The target was a bacterial protein from the Terrabacteria group containing a MerR-type helix-turn-helix domain. Its site was a helical surface rich in glutamate and arginine, with a small hydrophobic patch, and the binder was a nanobody. All structures and binding effects described here, however plausible, were computed and not measured.

Target sequence: MIIGEFSRLTGISAYTLRYYEKKGLLHVERDGAGRRDYREADVEWVKFIKRLKDTGMLLRDIRHYSDLRYQGDKTMEERMELLVRHRRTVVEEQRKWAEYLENLDDKIEIYRERIDGGRG

Starting nanobody, numbered sequentially rather than by an antibody scheme: QVQLQESGGGLVQPGGSLRLSCTASESSFKVVEMGWYRQISGKERELVARIFSASGEEDYSDSVKGRFTITRDNTKNTVYLQMNSLKRGDTAVYYCNAAGFLGRRLLDIWGQGTQVTVSS

Predicted complex (target, then binder):
Amino acid sequence: MIIGEFSRLTGISAYTLRYYEKKGLLHVERDGAGRRDYREADVEWVKFIKRLKDTGMLLRDIRHYSDLRYQGDKTMEERMELLVRHRRTVVEEQRKWAEYLENLDDKIEIYRERIDGGRG
Amino acid sequence: QVQLQESGGGLVQPGGSLRLSCTASESSFKVVEMGWYRQISGKERELVARIFSASGEEDYSDSVKGRFTITRDNTKNTVYLQMNSLKRGDTAVYYCNAAGFLGRRLLDIWGQGTQVTVSS
């Protein structure tokens, strides 16, 4: 399918799709006219790339994952290792945001007490 | 269920060496990564060194590169940390960590810690 159709199907902009190809994250075949020819199997892969980016995986690590993926099933354990390593980063970000929320709640409570106590 | 048995800590002079070891119990535990973190008094726990089972990749903190070497014995779920050229700043409680699978469950397991003290 052509880039415009693939962009609509995945919800990922054509600019971002060209960027993924340029960075080697997504290998895209060309048709007889030299146009990008995306495959149905690329839909799930591109969505996964987006999830890795959205969870904070660095571009170099996504590229490493992609290189392994294109080598086929022999790299499956190494790809899982990269995801386990990334999971530790995601868990740490969750902890930080839980702490930030707690601090914010504490500040809100200080103001609630002052507002209620100042009605005297 | 899965426990980490640590050994090798102690007191050493600056410039000296120590070797830590850590073994994960349960032969059915499939280790993905293993290594050491440390907690210097008054600070948060930080990575020292870790090794990944499938790729063999080793991660070291900048503060220990060139001085510490992690190695593993996959047949025994055991990792070793050779600590050379020890400095007073290396004084900390060192915790073994392992992430891996017991069946379908991903576990992230910590040892009890071993004290390493570098003093003249």

At the start, the binder's CDR2 hydrogen-bonded to target E81 through S53, A54 and S55, while its E57 and D59 paired with target R85. Binder E33 and D108 formed salt bridges with target R88, and V32, F101 and L106 rested against the target's V84, M80 and R87, respectively.

The first variant, S55T in CDR2, came out behind in the prediction. Threonine kept serine's hydrogen bonds to target E81 and took over a contact with target E78 from binder A54. These modest shifts did not explain the setback.

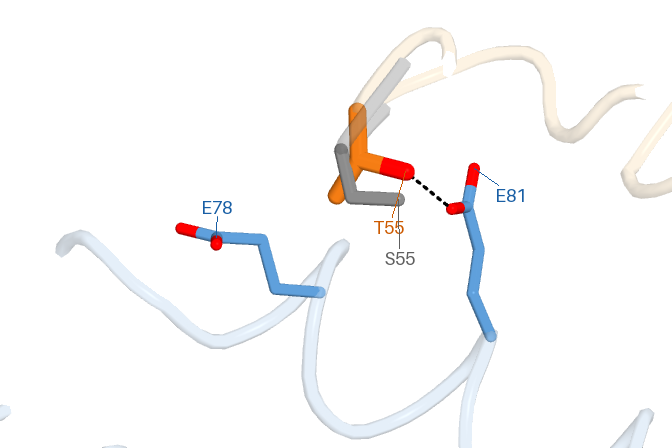
S55T beside target E78 and E81, with the old side chain gray, the new one orange and target residues blue, as in all close-ups. These views use one predicted model apiece and draw its polar contacts as dashes; the text counts only contacts that most of the models share.

With F52G, also in CDR2, the modelled interface improved. The phenylalanine had lain against target E81 and R85, whereas glycine hardly reached the target. R85 exchanged its salt bridges to binder E57 and D59 for one to E33, and binder L106 met target V84. Removing the ring may have let its neighbors settle more comfortably. This variant became the running best.

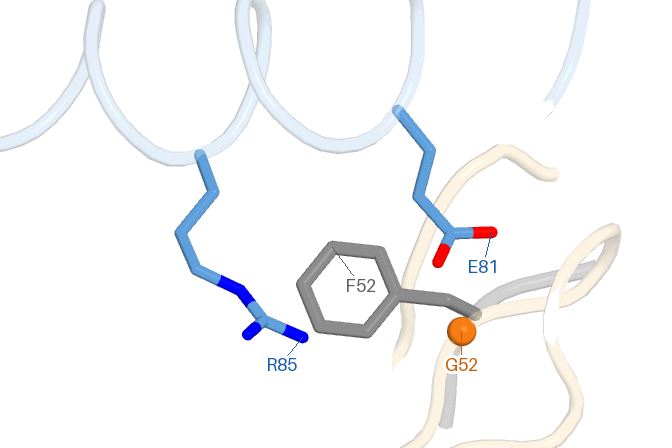
F52G with target E81 and R85.

E33T+S53N+A54L+A99P was expected to be a weaker binder than the running best. In CDR1, threonine still touched target R85 but could not replace glutamate's salt bridges to R85 and R88. The backbone bonds from positions 53 and 54 to target E81 survived, and the CDR3 proline leaned on target V84. Lost charge pairing was a plausible cause, though no change was tested separately.

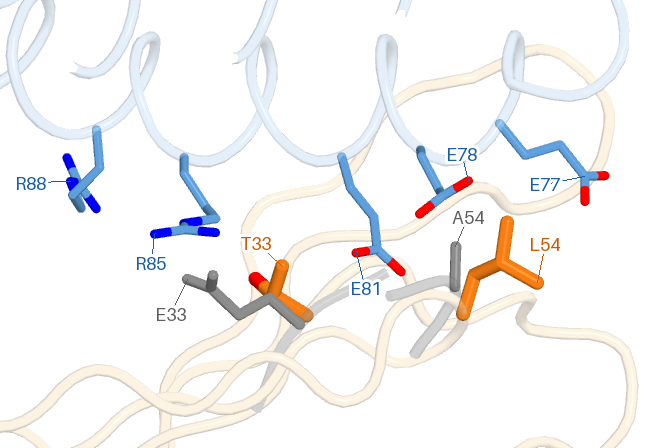
A54L and E33T with target E77, E78, E81, R85 and R88.

The modelled interface deteriorated with R50Y. This CDR2 arginine had sat near the like charges of target R85 and R88, and tyrosine offered R85 a hydrogen bond instead. That looked favorable, but binder E57, while regaining R85, now lay near the negative target E81, and binder L106 left target V84. These side effects may have outweighed the relief.

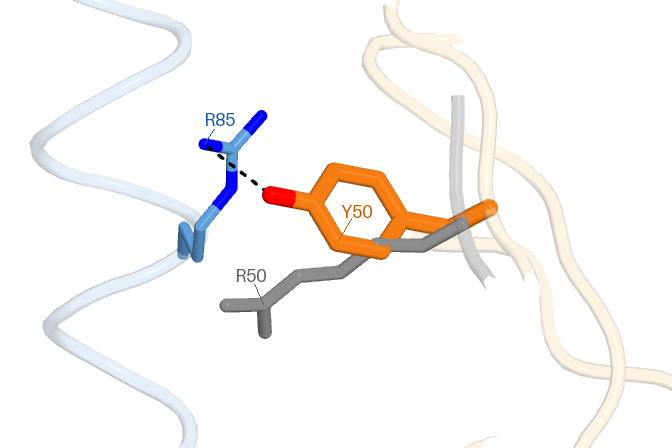
R50Y with target R85.

D108K, in CDR3, fell far behind in the prediction. Aspartate had paired with target R88, and with lysine the binder could no longer be placed reliably. Bringing a positive charge toward the target's arginines probably cost more than the salt bridge alone.

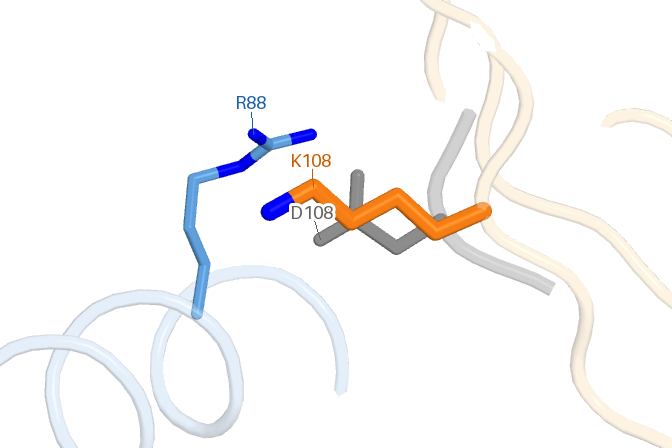
D108K with target R88.

V32I+R50K+D108G was expected to be a much weaker binder, and it yielded no dependable model of the complex. It enlarged a CDR1 side chain touching target E81 and V84, kept position 50 positive and removed the aspartate that paired with target R88. The damage could not be assigned to any one change.

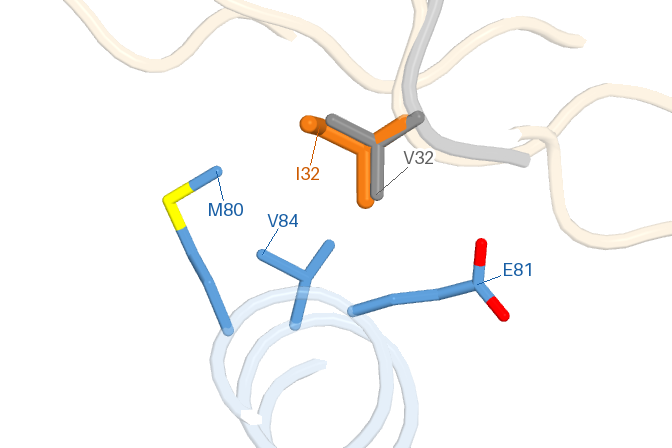
V32I with target M80, E81 and V84.

S53A+N97Y+D108P came out behind in the prediction. Alanine preserved the backbone bond to target E81, which needed no serine hydroxyl. In CDR3, however, N97 and D108 had both held target R88, and neither replacement made lasting contact with the target. Binder E33 also lost target R85, so a thinner polar network around the arginines was a likely contributor.

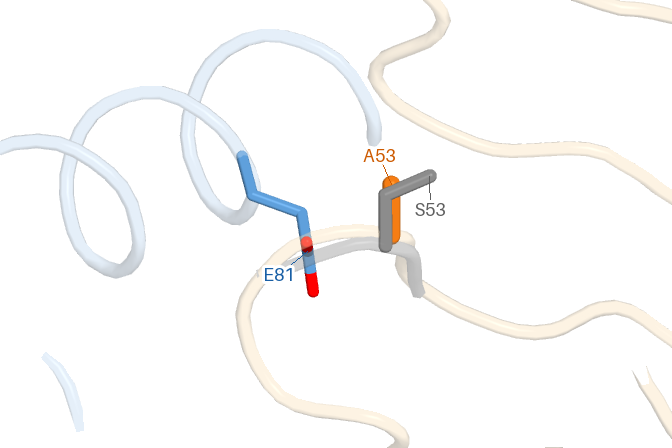
S53A with target E81.

R50N+S53M+S55I+E57R made the modelled interface deteriorate sharply, leaving the binder's position uncertain. Among these CDR2 changes, isoleucine removed the hydroxyl that had bonded to target E81, and arginine introduced a positive charge in the vicinity of target R85. Either could have hurt, as could the other two.

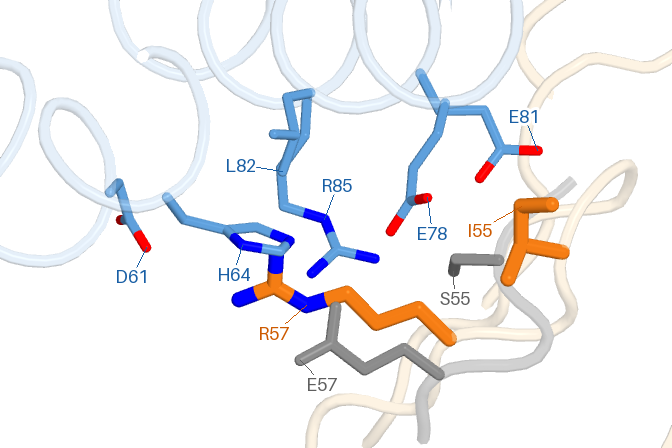
E57R and S55I with target D61, H64, E78, E81, L82 and R85.

A99R, in CDR3, was predicted to bind more weakly. Alanine had only grazed target V84 and R88. Arginine reached both, but set its charge beside that of R88, and repulsion probably outweighed the added packing.

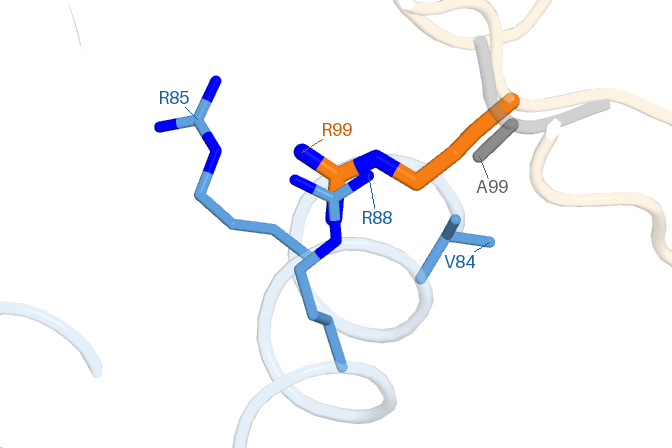
A99R with target V84, R85 and R88.

V32I+S53Y+A54V came out ahead in the prediction. Isoleucine extended the contacts of position 32 to target M80, while valine at 54 added packing against target E81 to that against E77 and E78. Tyrosine simply retained the backbone bond to E81. Binder E44 gained a salt bridge to target R95, although Y37 and N97 lost their hydrogen bonds to target R88. Fuller packing by the branched side chains may have helped, but the changes shared the credit, and all three entered the running best.

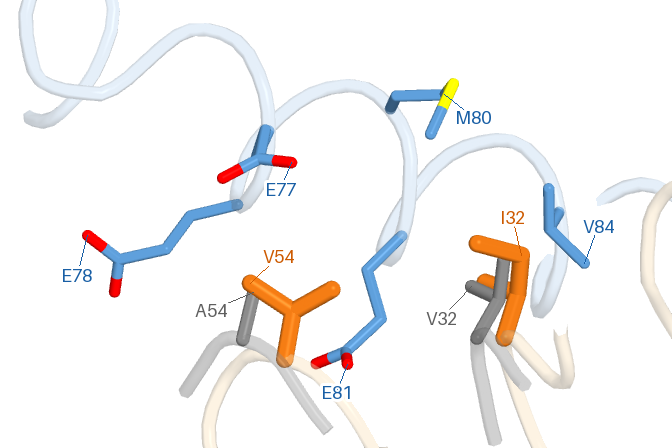
A54V and V32I with target E77, E78, M80, E81 and V84.

With S55H, the modelled interface deteriorated severely, and no trustworthy binding arrangement emerged. Serine had bonded to target E81 through both backbone and side chain. Histidine can also donate a hydrogen bond, but its ring was presumably too large or wrongly shaped for this spot.

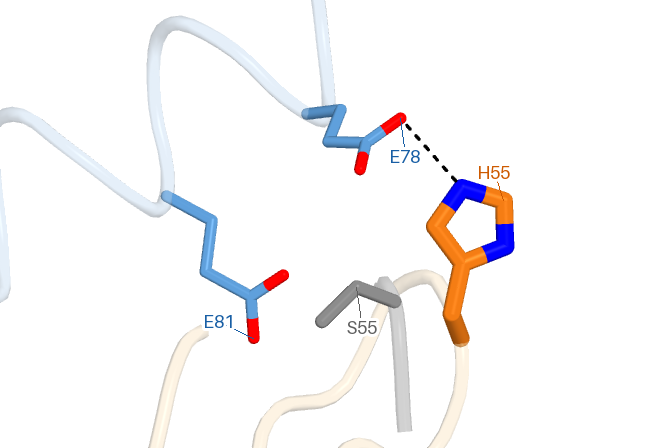
S55H with target E78 and E81.

G52W was expected to be a weaker binder. Where glycine had barely met the target, tryptophan covered its E81, V84 and R85. Yet binder E33 and R50 stopped packing against R85, and R50 approached the like charge of target R88. As with the original phenylalanine, a large ring seemed to disturb its neighbors more than it contributed.

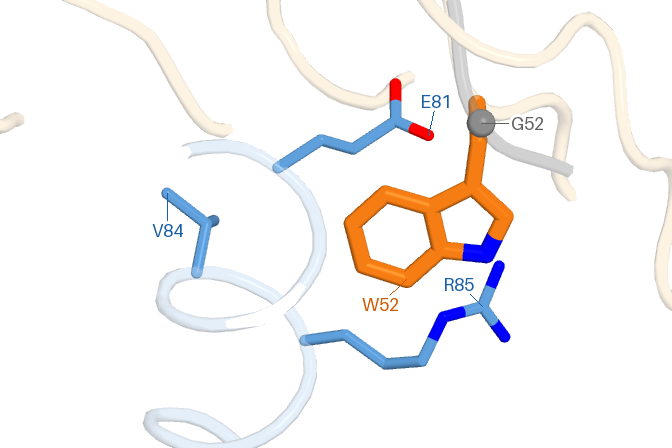
G52W with target E81, V84 and R85.

R50Y+Y53F+S55T+E57F improved the modelled interface. Tyrosine at 50 shed the positive charge near target R85 and lay against target R88. Phenylalanine at 57 packed against target E81 and R85, which glutamate had scarcely engaged. Positions 53 and 55 kept their bonds to E81, with threonine adding packing there and on target E78. Binder E33 now paired with R88, while D108 lost that partner.

R50Y and S55T had each fallen behind alone on earlier backgrounds, so context evidently mattered. Perhaps E57F removed the acidic clash seen with R50Y, though no variant isolated that effect. All four changes were carried forward.

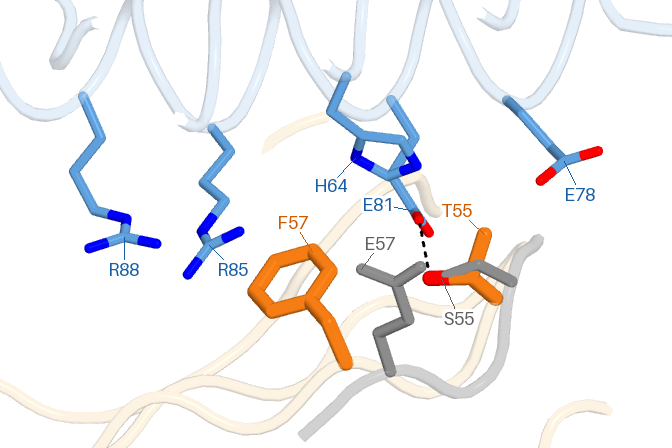
S55T and E57F with target H64, E78, E81, R85 and R88.

D108S left the prediction essentially unchanged. The aspartate by now paired with target R87, which serine only brushed. That salt bridge appeared dispensable here, although the earlier losses involving position 108 had come when it engaged R88. The running best kept D108.

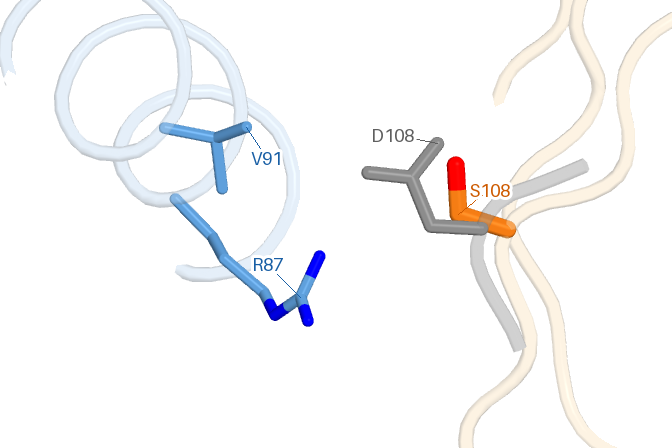
D108S with target R87 and V91.

G52E came out far behind in the prediction and gave no reliable placement. Glycine had sat just within reach of target E81, so glutamate would probably have brought both crowding and a repelling charge.

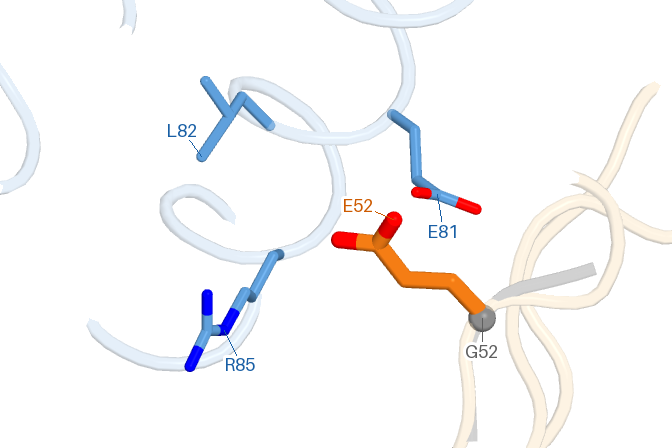
G52E, laid onto the earlier design's pose, with target E81, L82 and R85.

I32V+Y50R+G52F+E58T was expected to be a much weaker binder. Valine still covered target E81 and V84, and position 58 made no persistent contact before or after. Arginine at 50 again faced target R85 and R88, the ring at 52 returned against E81 and R85, and binder E33 lost its packing on target V84 and R88. Renewed repulsion and crowding were plausible causes, even though binder N97 and D108 regained R88.

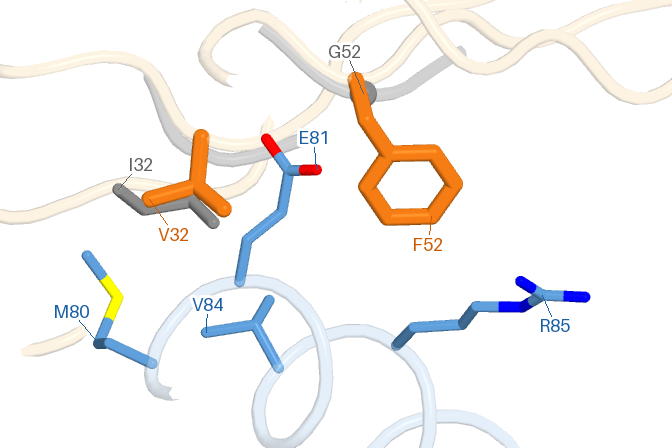
I32V and G52F with target M80, E81, V84 and R85.

The best design overall was therefore the one produced by R50Y+Y53F+S55T+E57F. It differed from the start by V32I+R50Y+F52G+S53F+A54V+S55T+E57F, had a confidently modelled interface and was expected to be a far stronger binder.

Final sequence: QVQLQESGGGLVQPGGSLRLSCTASESSFKVIEMGWYRQISGKERELVAYIGFVTGFEDYSDSVKGRFTITRDNTKNTVYLQMNSLKRGDTAVYYCNAAGFLGRRLLDIWGQGTQVTVSS

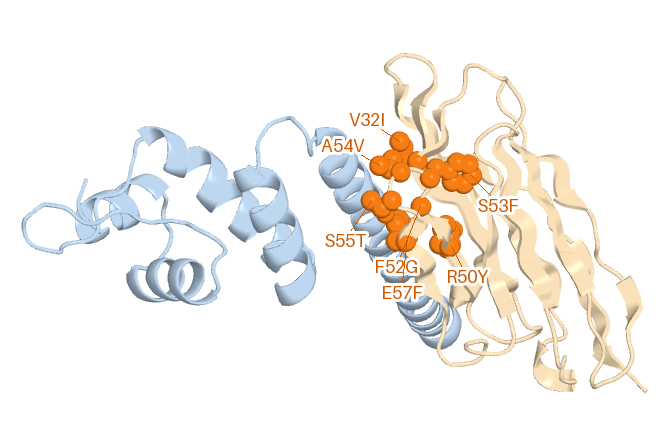
The whole final complex, with the target pale blue, the binder pale orange and side chains that differ from the start as orange spheres.

The predictions favored a binder that held target E81 with the backbone of positions 53 to 55 and a small hydroxyl-bearing side chain at 55. Around that anchor, the best design placed branched hydrophobic residues at 32 and 54, aromatics at 50 and 57, and glycine at 52. Its acidic E33 and D59 met target R88, with D59 also reaching R85, while F101 and L106 covered target M80 and R87. At the edges, binder K30, E44 and R45 paired with target E77, R95 and E92, respectively. Position 108 accepted aspartate or, in the final setting, serine. The predictions disfavored large rings or glutamate at 52, histidine at 55, and new positive charges at 99 or 108, close to the target's arginines.